# Changes to a minibinder against Malassezia Peroxin-7

Target, Peroxin-7 from Malassezia (possibly a single domain): MMSVGGEVLSLDWNKYRPMTLATGSTDRAVKVWDMRKSAGGMAAAAPVTESTVLVGHQYAVRGLAWSTHQPSILASASYDMSVRIWNVDDAPPSHQVSVLNTPRMVYPMHKEFVVGVAWSLFEPGLLASTSWDTETHVWPAAA

Starting minibinder: RTREERIKELFSFFERLLRIVERNKGNVTYEDVRELLTEFIELIAEDEDEYREMERLGEAFMRHIARLLRQ

Here is the predicted structure of the unmutated complex.
């Protein structure tokens, strides 16, 4: 069982790091889970604890996508009308939960809630983000 | 209950309203959803600044509800 601080609105499995999952929640937190590091791991019934919390979105996080080309890069889309780009490996080491509060990029240009993100499979670093204003933006989010 | 927890509850309520609209498109009106949202905001907001913030968020939410109900 994974315990988040609110209702989980999105999740995405890392494409390169087995057992690594990101979740986005109504509590505005983005959490990264490493099932191999958590107490209990794959063992039945043991609670799973997040390894990293990405903090900074002002409101609930509704969309997430791990990069197709860079294993540590994650995009998050929020009701705060922004997309944030994170390198989760920037998180300082911790014996417990690492806290990362410095995204690599904040994209503030959507005019309403951002609800989806997707990385291009073929053009490295190119991200599409979509908002409830019916616009989809395509922009270079990572190198 | 903190301000952060009240804002979290508002977004949880948005998600609940979305599910109601999606499951009941032929039977739920824009005005039904607006009334529920207004009552919820009035119930949880603890000061004028919170109320105004929640109203702004609610207006953005209701624009999406209007688009959903036109479909």
């Amino acid at each position: 069982m994974m315990s988040v601080g609110g209702e989980v609105l999105s999740l995405d499995w890392n494409k390169y790091r087995p057992m690594t999952l990101a979740t986005g929640s109504t509590d505005r937190a983005v959490k990264v889970w490493d099932m191999r590091k958590s107490a209990g791991g794959m063992a039945a019934a043991a609670p799973v604890t997040e390894s990293t919390v990405l903090v900074g979105h002002q409101y609930a996080v509704r969309g997430l996508a791990w990069s197709t080309h860079q294993p540590s890069i994650l995009a998050s889309a929020s009701y705060d009308m922004s997309v944030r780009i994170w390198n989760v490996d920037d998180a300082p080491p911790s014996h417990q939960v690492s806290v990362l509060n410095t995204p690599r990029m904040v994209y503030p240009m959507h005019k309403e809630f951002v609800v989806g993100v997707a990385w291009s499979l073929f053009e490295p670093g190119l991200l599409a983000s979509t908002s409830w204003d019916t616009e989809t933006h395509v922009w270079p989010a990572a190198a | 209950r903190t301000r952060e927890e009240r804002i979290k509850e508002l977004f949880s309520f948005f998600e609940r309203l979305l599910r109601i609209v999606e499951r009941n498109k032929g039977n739920v009106t824009y005005e039904d959803v607006r009334e529920l949202l207004t009552e919820f905001i009035e119930l949880i907001a603890e000061d004028e600044d919170e109320y105004r913030e929640m109203e702004r968020l609610g207006e953005a939410f209701m624009r999406h509800i209007a688009r959903l109900l036109r479909q």

All structures and changes in binding were computed from modelled interfaces, and none was measured.

## p.Lys8Asn/p.Phe14Leu/p.His64Phe

This mutant was predicted to diminish binding sharply relative to the starting design, which remained the reference. In helix 1, Asn8 hydrogen-bonded to the target's Thr26 backbone but gave up the lysine's contacts with Gly5 and Asp27, while Leu14 still met target Phe113. In helix 3, Phe64 kept target Trp132 and added Thr134. Unchanged Phe11, Glu15 and Arg19 lost contacts with target Ala60, Leu9 and Glu7, respectively, suggesting that helix 1 had shifted.

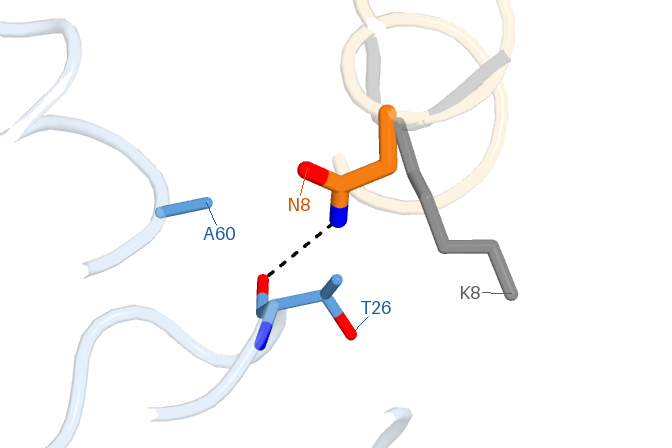
p.Lys8Asn near target Thr26 and Ala60, with the old binder overlaid on the new pose (old side chain gray, new orange, target blue). Only one of the repeated predictions is pictured each time, with dashes for its possible hydrogen bonds; the discussion ignores those that don't recur across predictions.

## p.Ile7Met/p.Tyr51Arg/p.Ala60His

These changes came out ahead in the prediction and formed the new reference. Met7 lay against target Tyr59, as isoleucine had, and position 51 in helix 3 had no lasting target contact before or after. Binder Ala60 had reached only target Phe113, whereas His60 also met Met81 and hydrogen-bonded to Glu112. A polar ring plausibly suited this mixed hydrophobic and acidic patch, although its contribution was not isolated.

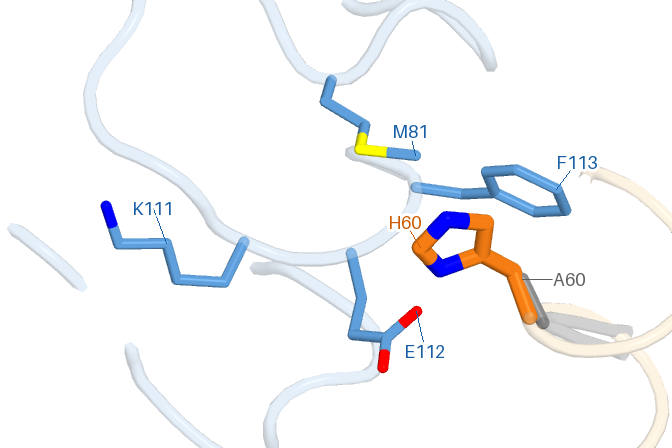
p.Ala60His with target Met81, Lys111, Glu112 and Phe113.

## p.Leu18Glu

The prediction placed p.Leu18Glu behind the reference. This helix 1 position exchanged packing against target Trp132 for a salt bridge with Arg62. Binder Glu15 gained packing with that arginine, while Arg67 lost target Thr134. The new charge pair apparently did not repay the loss of nonpolar cover on the tryptophan.

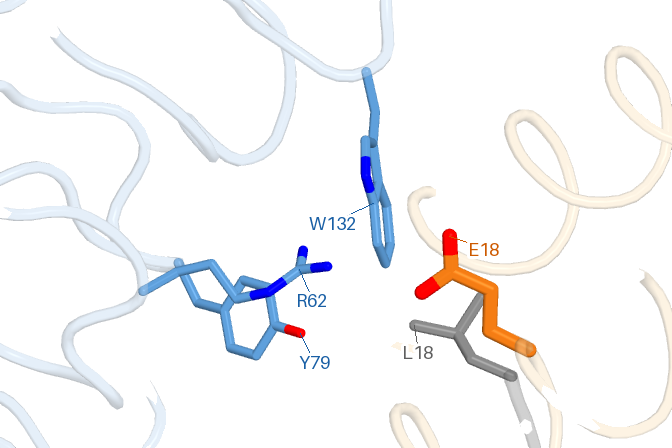
p.Leu18Glu with target Arg62, Tyr79 and Trp132.

## p.Lys8Arg/p.Glu53Ile/p.Phe61Val

Together, these changes were predicted to be harmful and were dropped. Arg8 kept the lysine's contacts and added target Gly6. In helix 3, Ile53 could not form the glutamate's hydrogen bond and only grazed target Tyr59, while Val61 brushed Phe113 and Trp132 where phenylalanine had rested against Trp132. Binder Phe14 also lost target Phe113. Looser packing around these aromatic residues was a likely cause.

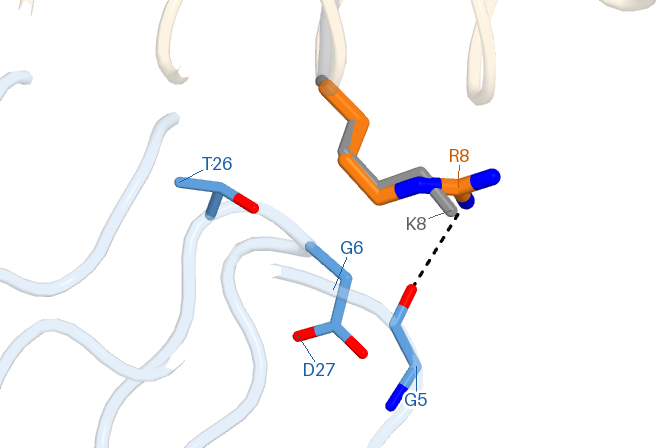
p.Lys8Arg with target Gly5, Gly6, Thr26 and Asp27.

## p.Met7Ile/p.Phe11Leu/p.Arg67Val

This mutant fell far behind in the prediction, and its position on the target was too uncertain to assign contacts. In the retained reference, Met7 met target Tyr59, Phe11 lay against Thr26, Tyr59, Ala60 and Tyr79, and Arg67 in helix 3 reached Thr134. The starting design had accommodated Ile7, so suspicion fell on the loss of the Phe11 ring or the long Arg67 side chain.

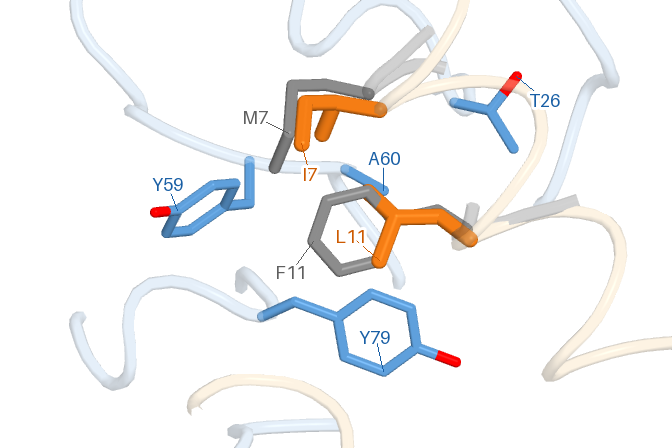
p.Phe11Leu and p.Met7Ile with target Thr26, Tyr59, Ala60 and Tyr79.

## p.Glu4Asp/p.Met7His/p.Phe61Leu

These changes were predicted to diminish binding and were not kept. Each preserved its partner on the target: Asp4 in helix 1 formed the salt bridge with Arg28, His7 met Tyr59, and Leu61 met Trp132. Elsewhere, binder Glu15 gained packing with target Arg62 and Glu53 lost packing with Tyr59. The contacts offered no clear explanation.

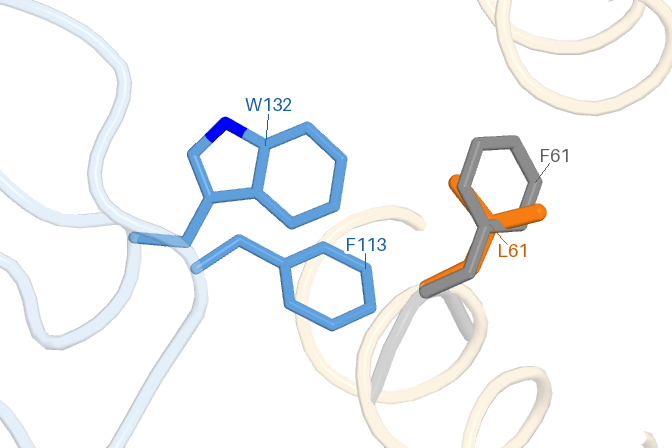
p.Phe61Leu with target Phe113 and Trp132.

## p.Phe14Tyr/p.Glu15Asp/p.His60Lys

This combination was predicted to be very harmful, and no reliable binding arrangement emerged. In the reference, which stood, Phe14 met target Phe113, Glu15 engaged Leu9, Arg62 and Tyr79, and His60 covered Met81, Glu112 and Phe113. The added hydroxyl, the shorter acid or the loss of the histidine ring could each have disturbed the fit.

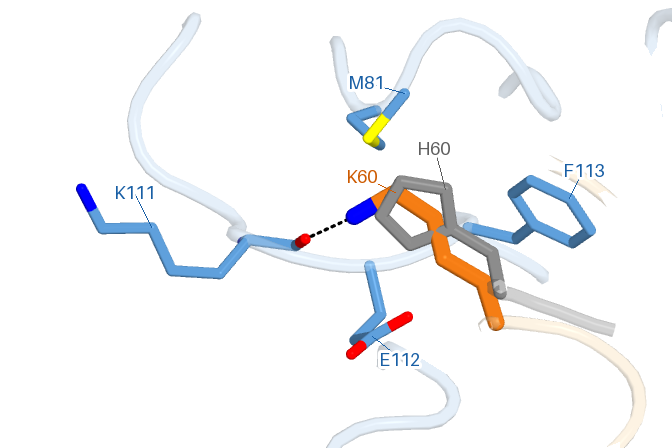
p.His60Lys with target Met81, Lys111, Glu112 and Phe113.

## p.Lys8Gly

On its own, p.Lys8Gly was predicted to boost binding, and it was carried forward. Lysine had hydrogen-bonded to the target's Gly5 backbone and lain against Thr26 and Asp27, whereas glycine only skimmed Thr26. Glycine usually destabilizes helices, so a gain despite lost contacts suggested that removing the side chain relieved crowding against this target loop.

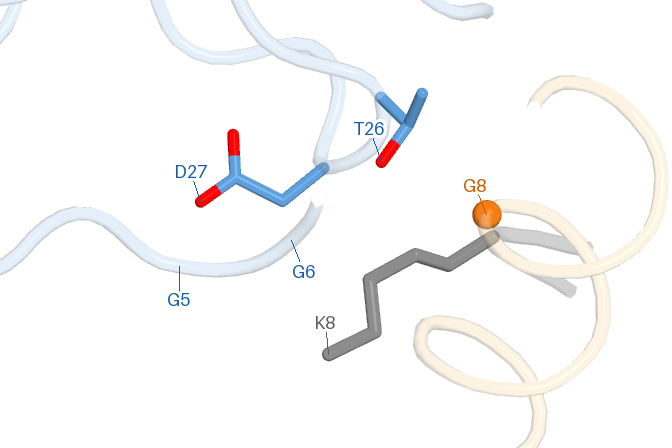
p.Lys8Gly with target Gly5, Gly6, Thr26 and Asp27.

## p.Glu9Arg

This charge reversal in helix 1 was predicted to be harmless but brought no gain, so the reference stood. Neither side chain made a persistent contact with the target.

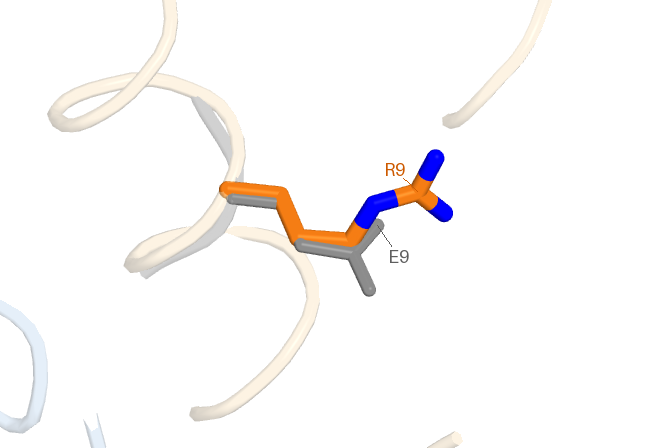
p.Glu9Arg, with no target residue close enough to show.

## p.Arg52Ala

Predicted binding was essentially unchanged by p.Arg52Ala, which was not adopted. This helix 3 position did not engage the target in either form. Binder His64 gained a hydrogen bond to target Trp132 and Arg56 lost one to Tyr59, with little net effect.

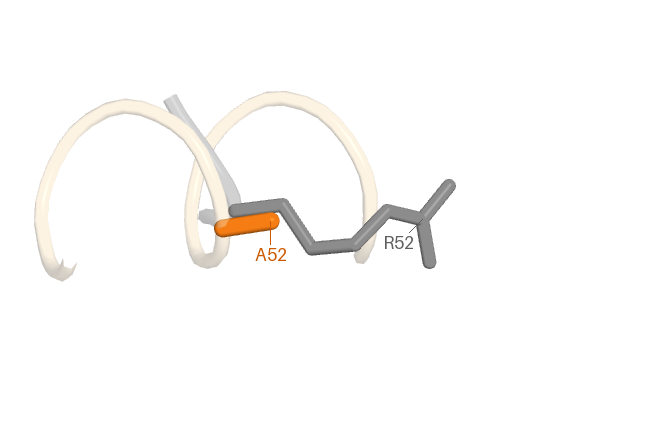
p.Arg52Ala, with no target residue in range.

## p.Gly8Asn/p.Ser12Asn/p.Arg56Val

This mutant came out far behind the reference in the prediction. Asn8 rested against target Asp27, and Asn12 in helix 1 hydrogen-bonded to Thr26, where serine had bonded to Glu7. Val56 in helix 3 gave up the arginine's hydrogen bond to target Tyr59, and binder Arg67 lost Thr134. Renewed crowding at position 8 or the altered hydrogen bonds may have been responsible.

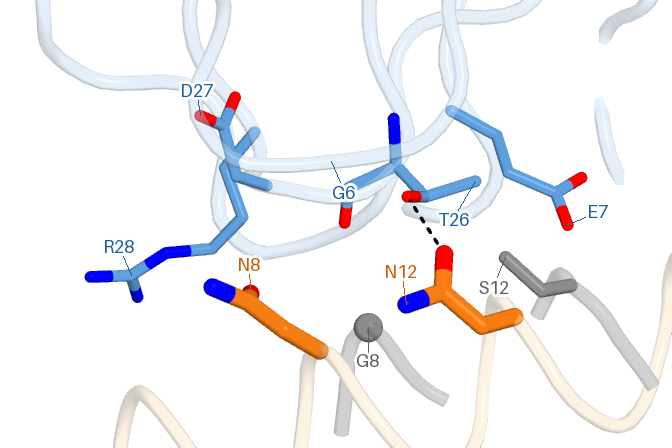
p.Ser12Asn and p.Gly8Asn with target Gly6, Glu7, Thr26, Asp27 and Arg28.

## p.Thr38Asp

The prediction put p.Thr38Asp about level with the reference, which was kept. Neither threonine nor aspartate at this helix 2 position had a stable partner on the target.

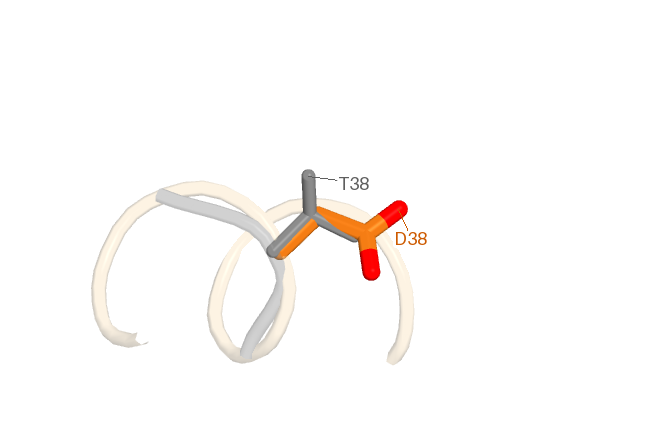
p.Thr38Asp, with no target residue near enough to draw.

## p.Glu4Tyr/p.Gly8Tyr/p.Leu18Met

These changes were predicted to diminish binding greatly and were discarded. Tyr4 replaced the salt bridge to target Arg28 with a hydrogen bond, Tyr8 met Thr26 and hydrogen-bonded to Glu7, and Met18 still lay against Trp132. Binder Arg67 gained target Asp133, but Phe11, Ser12 and Glu15 lost Ala60, Glu7 and Leu9, respectively. The bulky tyrosines may have displaced helix 1.

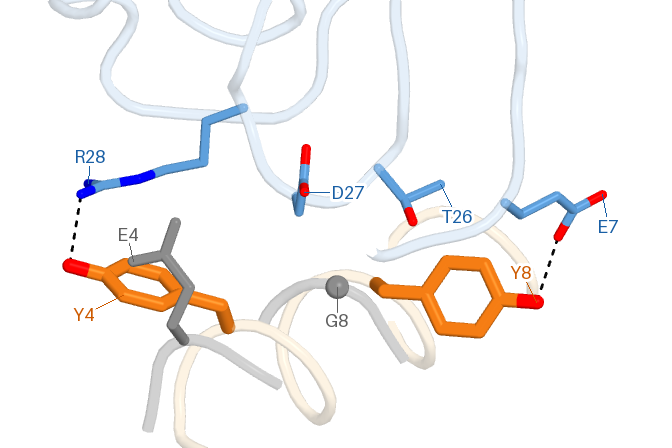
p.Glu4Tyr and p.Gly8Tyr with target Glu7, Thr26, Asp27 and Arg28.

## p.His64Val

Alone, p.His64Val was predicted to be very harmful and was not kept. Valine still touched target Trp132, but binder Leu57 lost Phe113. A short, branched side chain probably fitted the tryptophan less well than the flat, polar histidine ring, and its lower helix propensity may have unsettled helix 3.

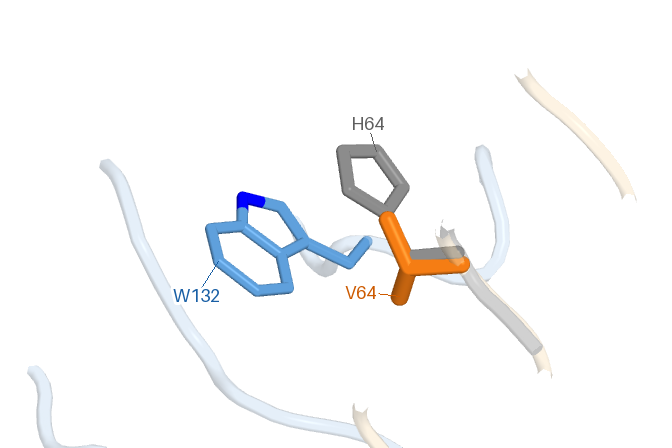
p.His64Val with target Trp132.

## p.Glu15Trp/p.Glu53Met/p.His64Trp

The prediction left this mutant far behind the reference, without a dependable placement on the target. The changes removed Glu15's salt bridge to target Arg62 and hydrogen bond to Tyr79, Glu53's hydrogen bond to Tyr59, and the histidine beside Trp132. Lost polar pairing and added bulk were both plausible causes.

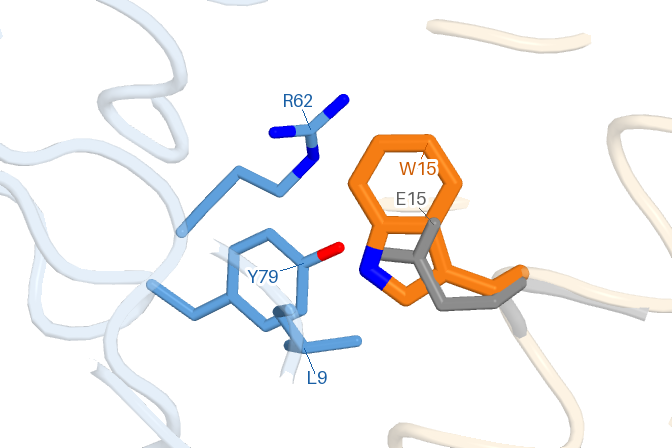
p.Glu15Trp with target Leu9, Arg62 and Tyr79.

## p.Arg1Ser/p.Ile20Glu/p.Leu43Lys

These changes were predicted to be helpful and became the new reference. They lay in the N-terminal loop, helix 1 and helix 2, respectively, and none held a target contact before or after. The interface therefore did not explain the gain, although replacing hydrophobic side chains with charged ones may have favored the binder's own fold.

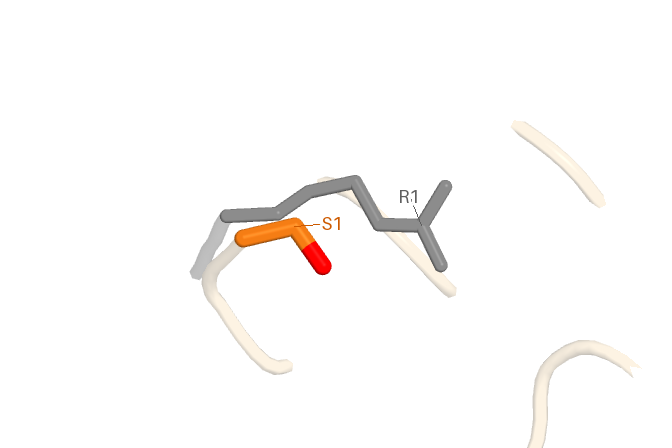
p.Arg1Ser, with no target residue close enough to appear.

## p.Gly8Glu/p.Glu22Arg/p.Asp32Glu

This mutant was predicted to diminish binding severely and was set aside. Glu8 lay against the target's acidic Asp27, and Arg22, at a previously unengaged helix 1 position, approached the target's basic Arg62. Position 32 in helix 2 stayed clear of the interface. Repulsion between like charges probably outweighed a salt bridge gained between binder Arg19 and target Glu7.

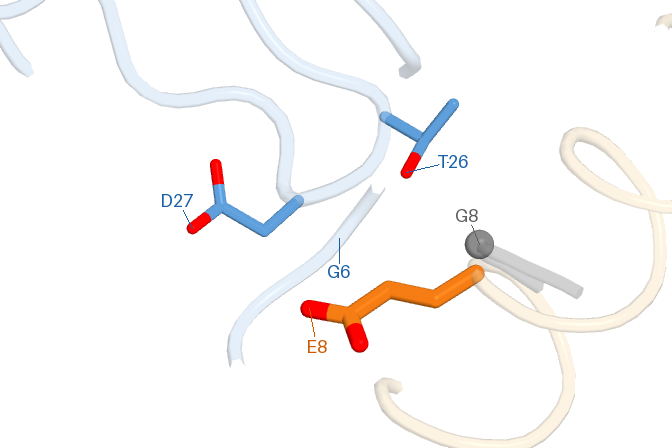
p.Gly8Glu with target Gly6, Thr26 and Asp27.

## Final design

The best design carried p.Arg1Ser/p.Ile7Met/p.Lys8Gly/p.Ile20Glu/p.Leu43Lys/p.Tyr51Arg/p.Ala60His. It came out far ahead of the starting design in the prediction, with a confidently modelled interface.

Final sequence: STREERMGELFSFFERLLREVERNKGNVTYEDVRELLTEFIEKIAEDEDERREMERLGEHFMRHIARLLRQ

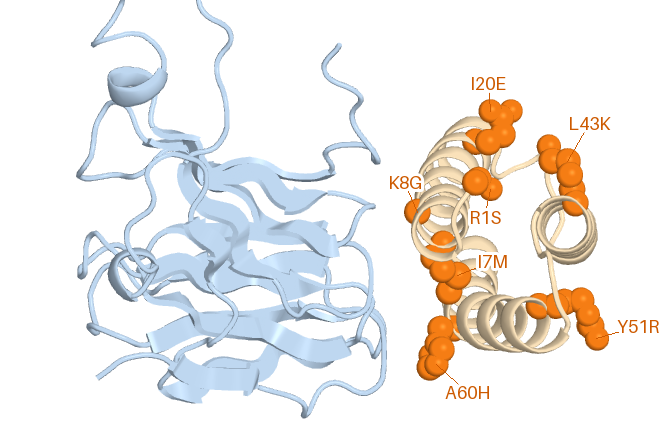
The final complex, with the target pale blue, the binder pale orange and side chains differing from the start as orange spheres.

## What the predictions favored

The predictions favored hydrophobic and aromatic side chains on helices 1 and 3 covering the target's aromatic loop residues. Binder Met7, Phe11 and Leu57 met target Tyr59, with Phe11 also reaching Tyr79. Binder Phe14, Leu57 and His60 met target Phe113, and Leu18, Phe61 and His64 surrounded Trp132.

Polar partners completed the interface. Binder Glu4 and Glu15 paired with target Arg28 and Arg62, while His60 and Arg63 engaged Glu112. Hydrogen bonds joined binder Ser12, Glu15, Glu53 and Arg67 to target Glu7, Tyr79, Tyr59 and the Trp132 backbone, respectively.

Single changes gave the firmest guidance, favoring glycine over lysine at binder position 8, leucine over glutamate at 18, and histidine over valine at 64. Combined changes argued more tentatively against restoring a side chain at position 8, shrinking Phe11 or Phe61, replacing Glu15 or Glu53, and placing like charges beside target Asp27 or Arg62. Binder positions 9, 38 and 52 tolerated the changes tried.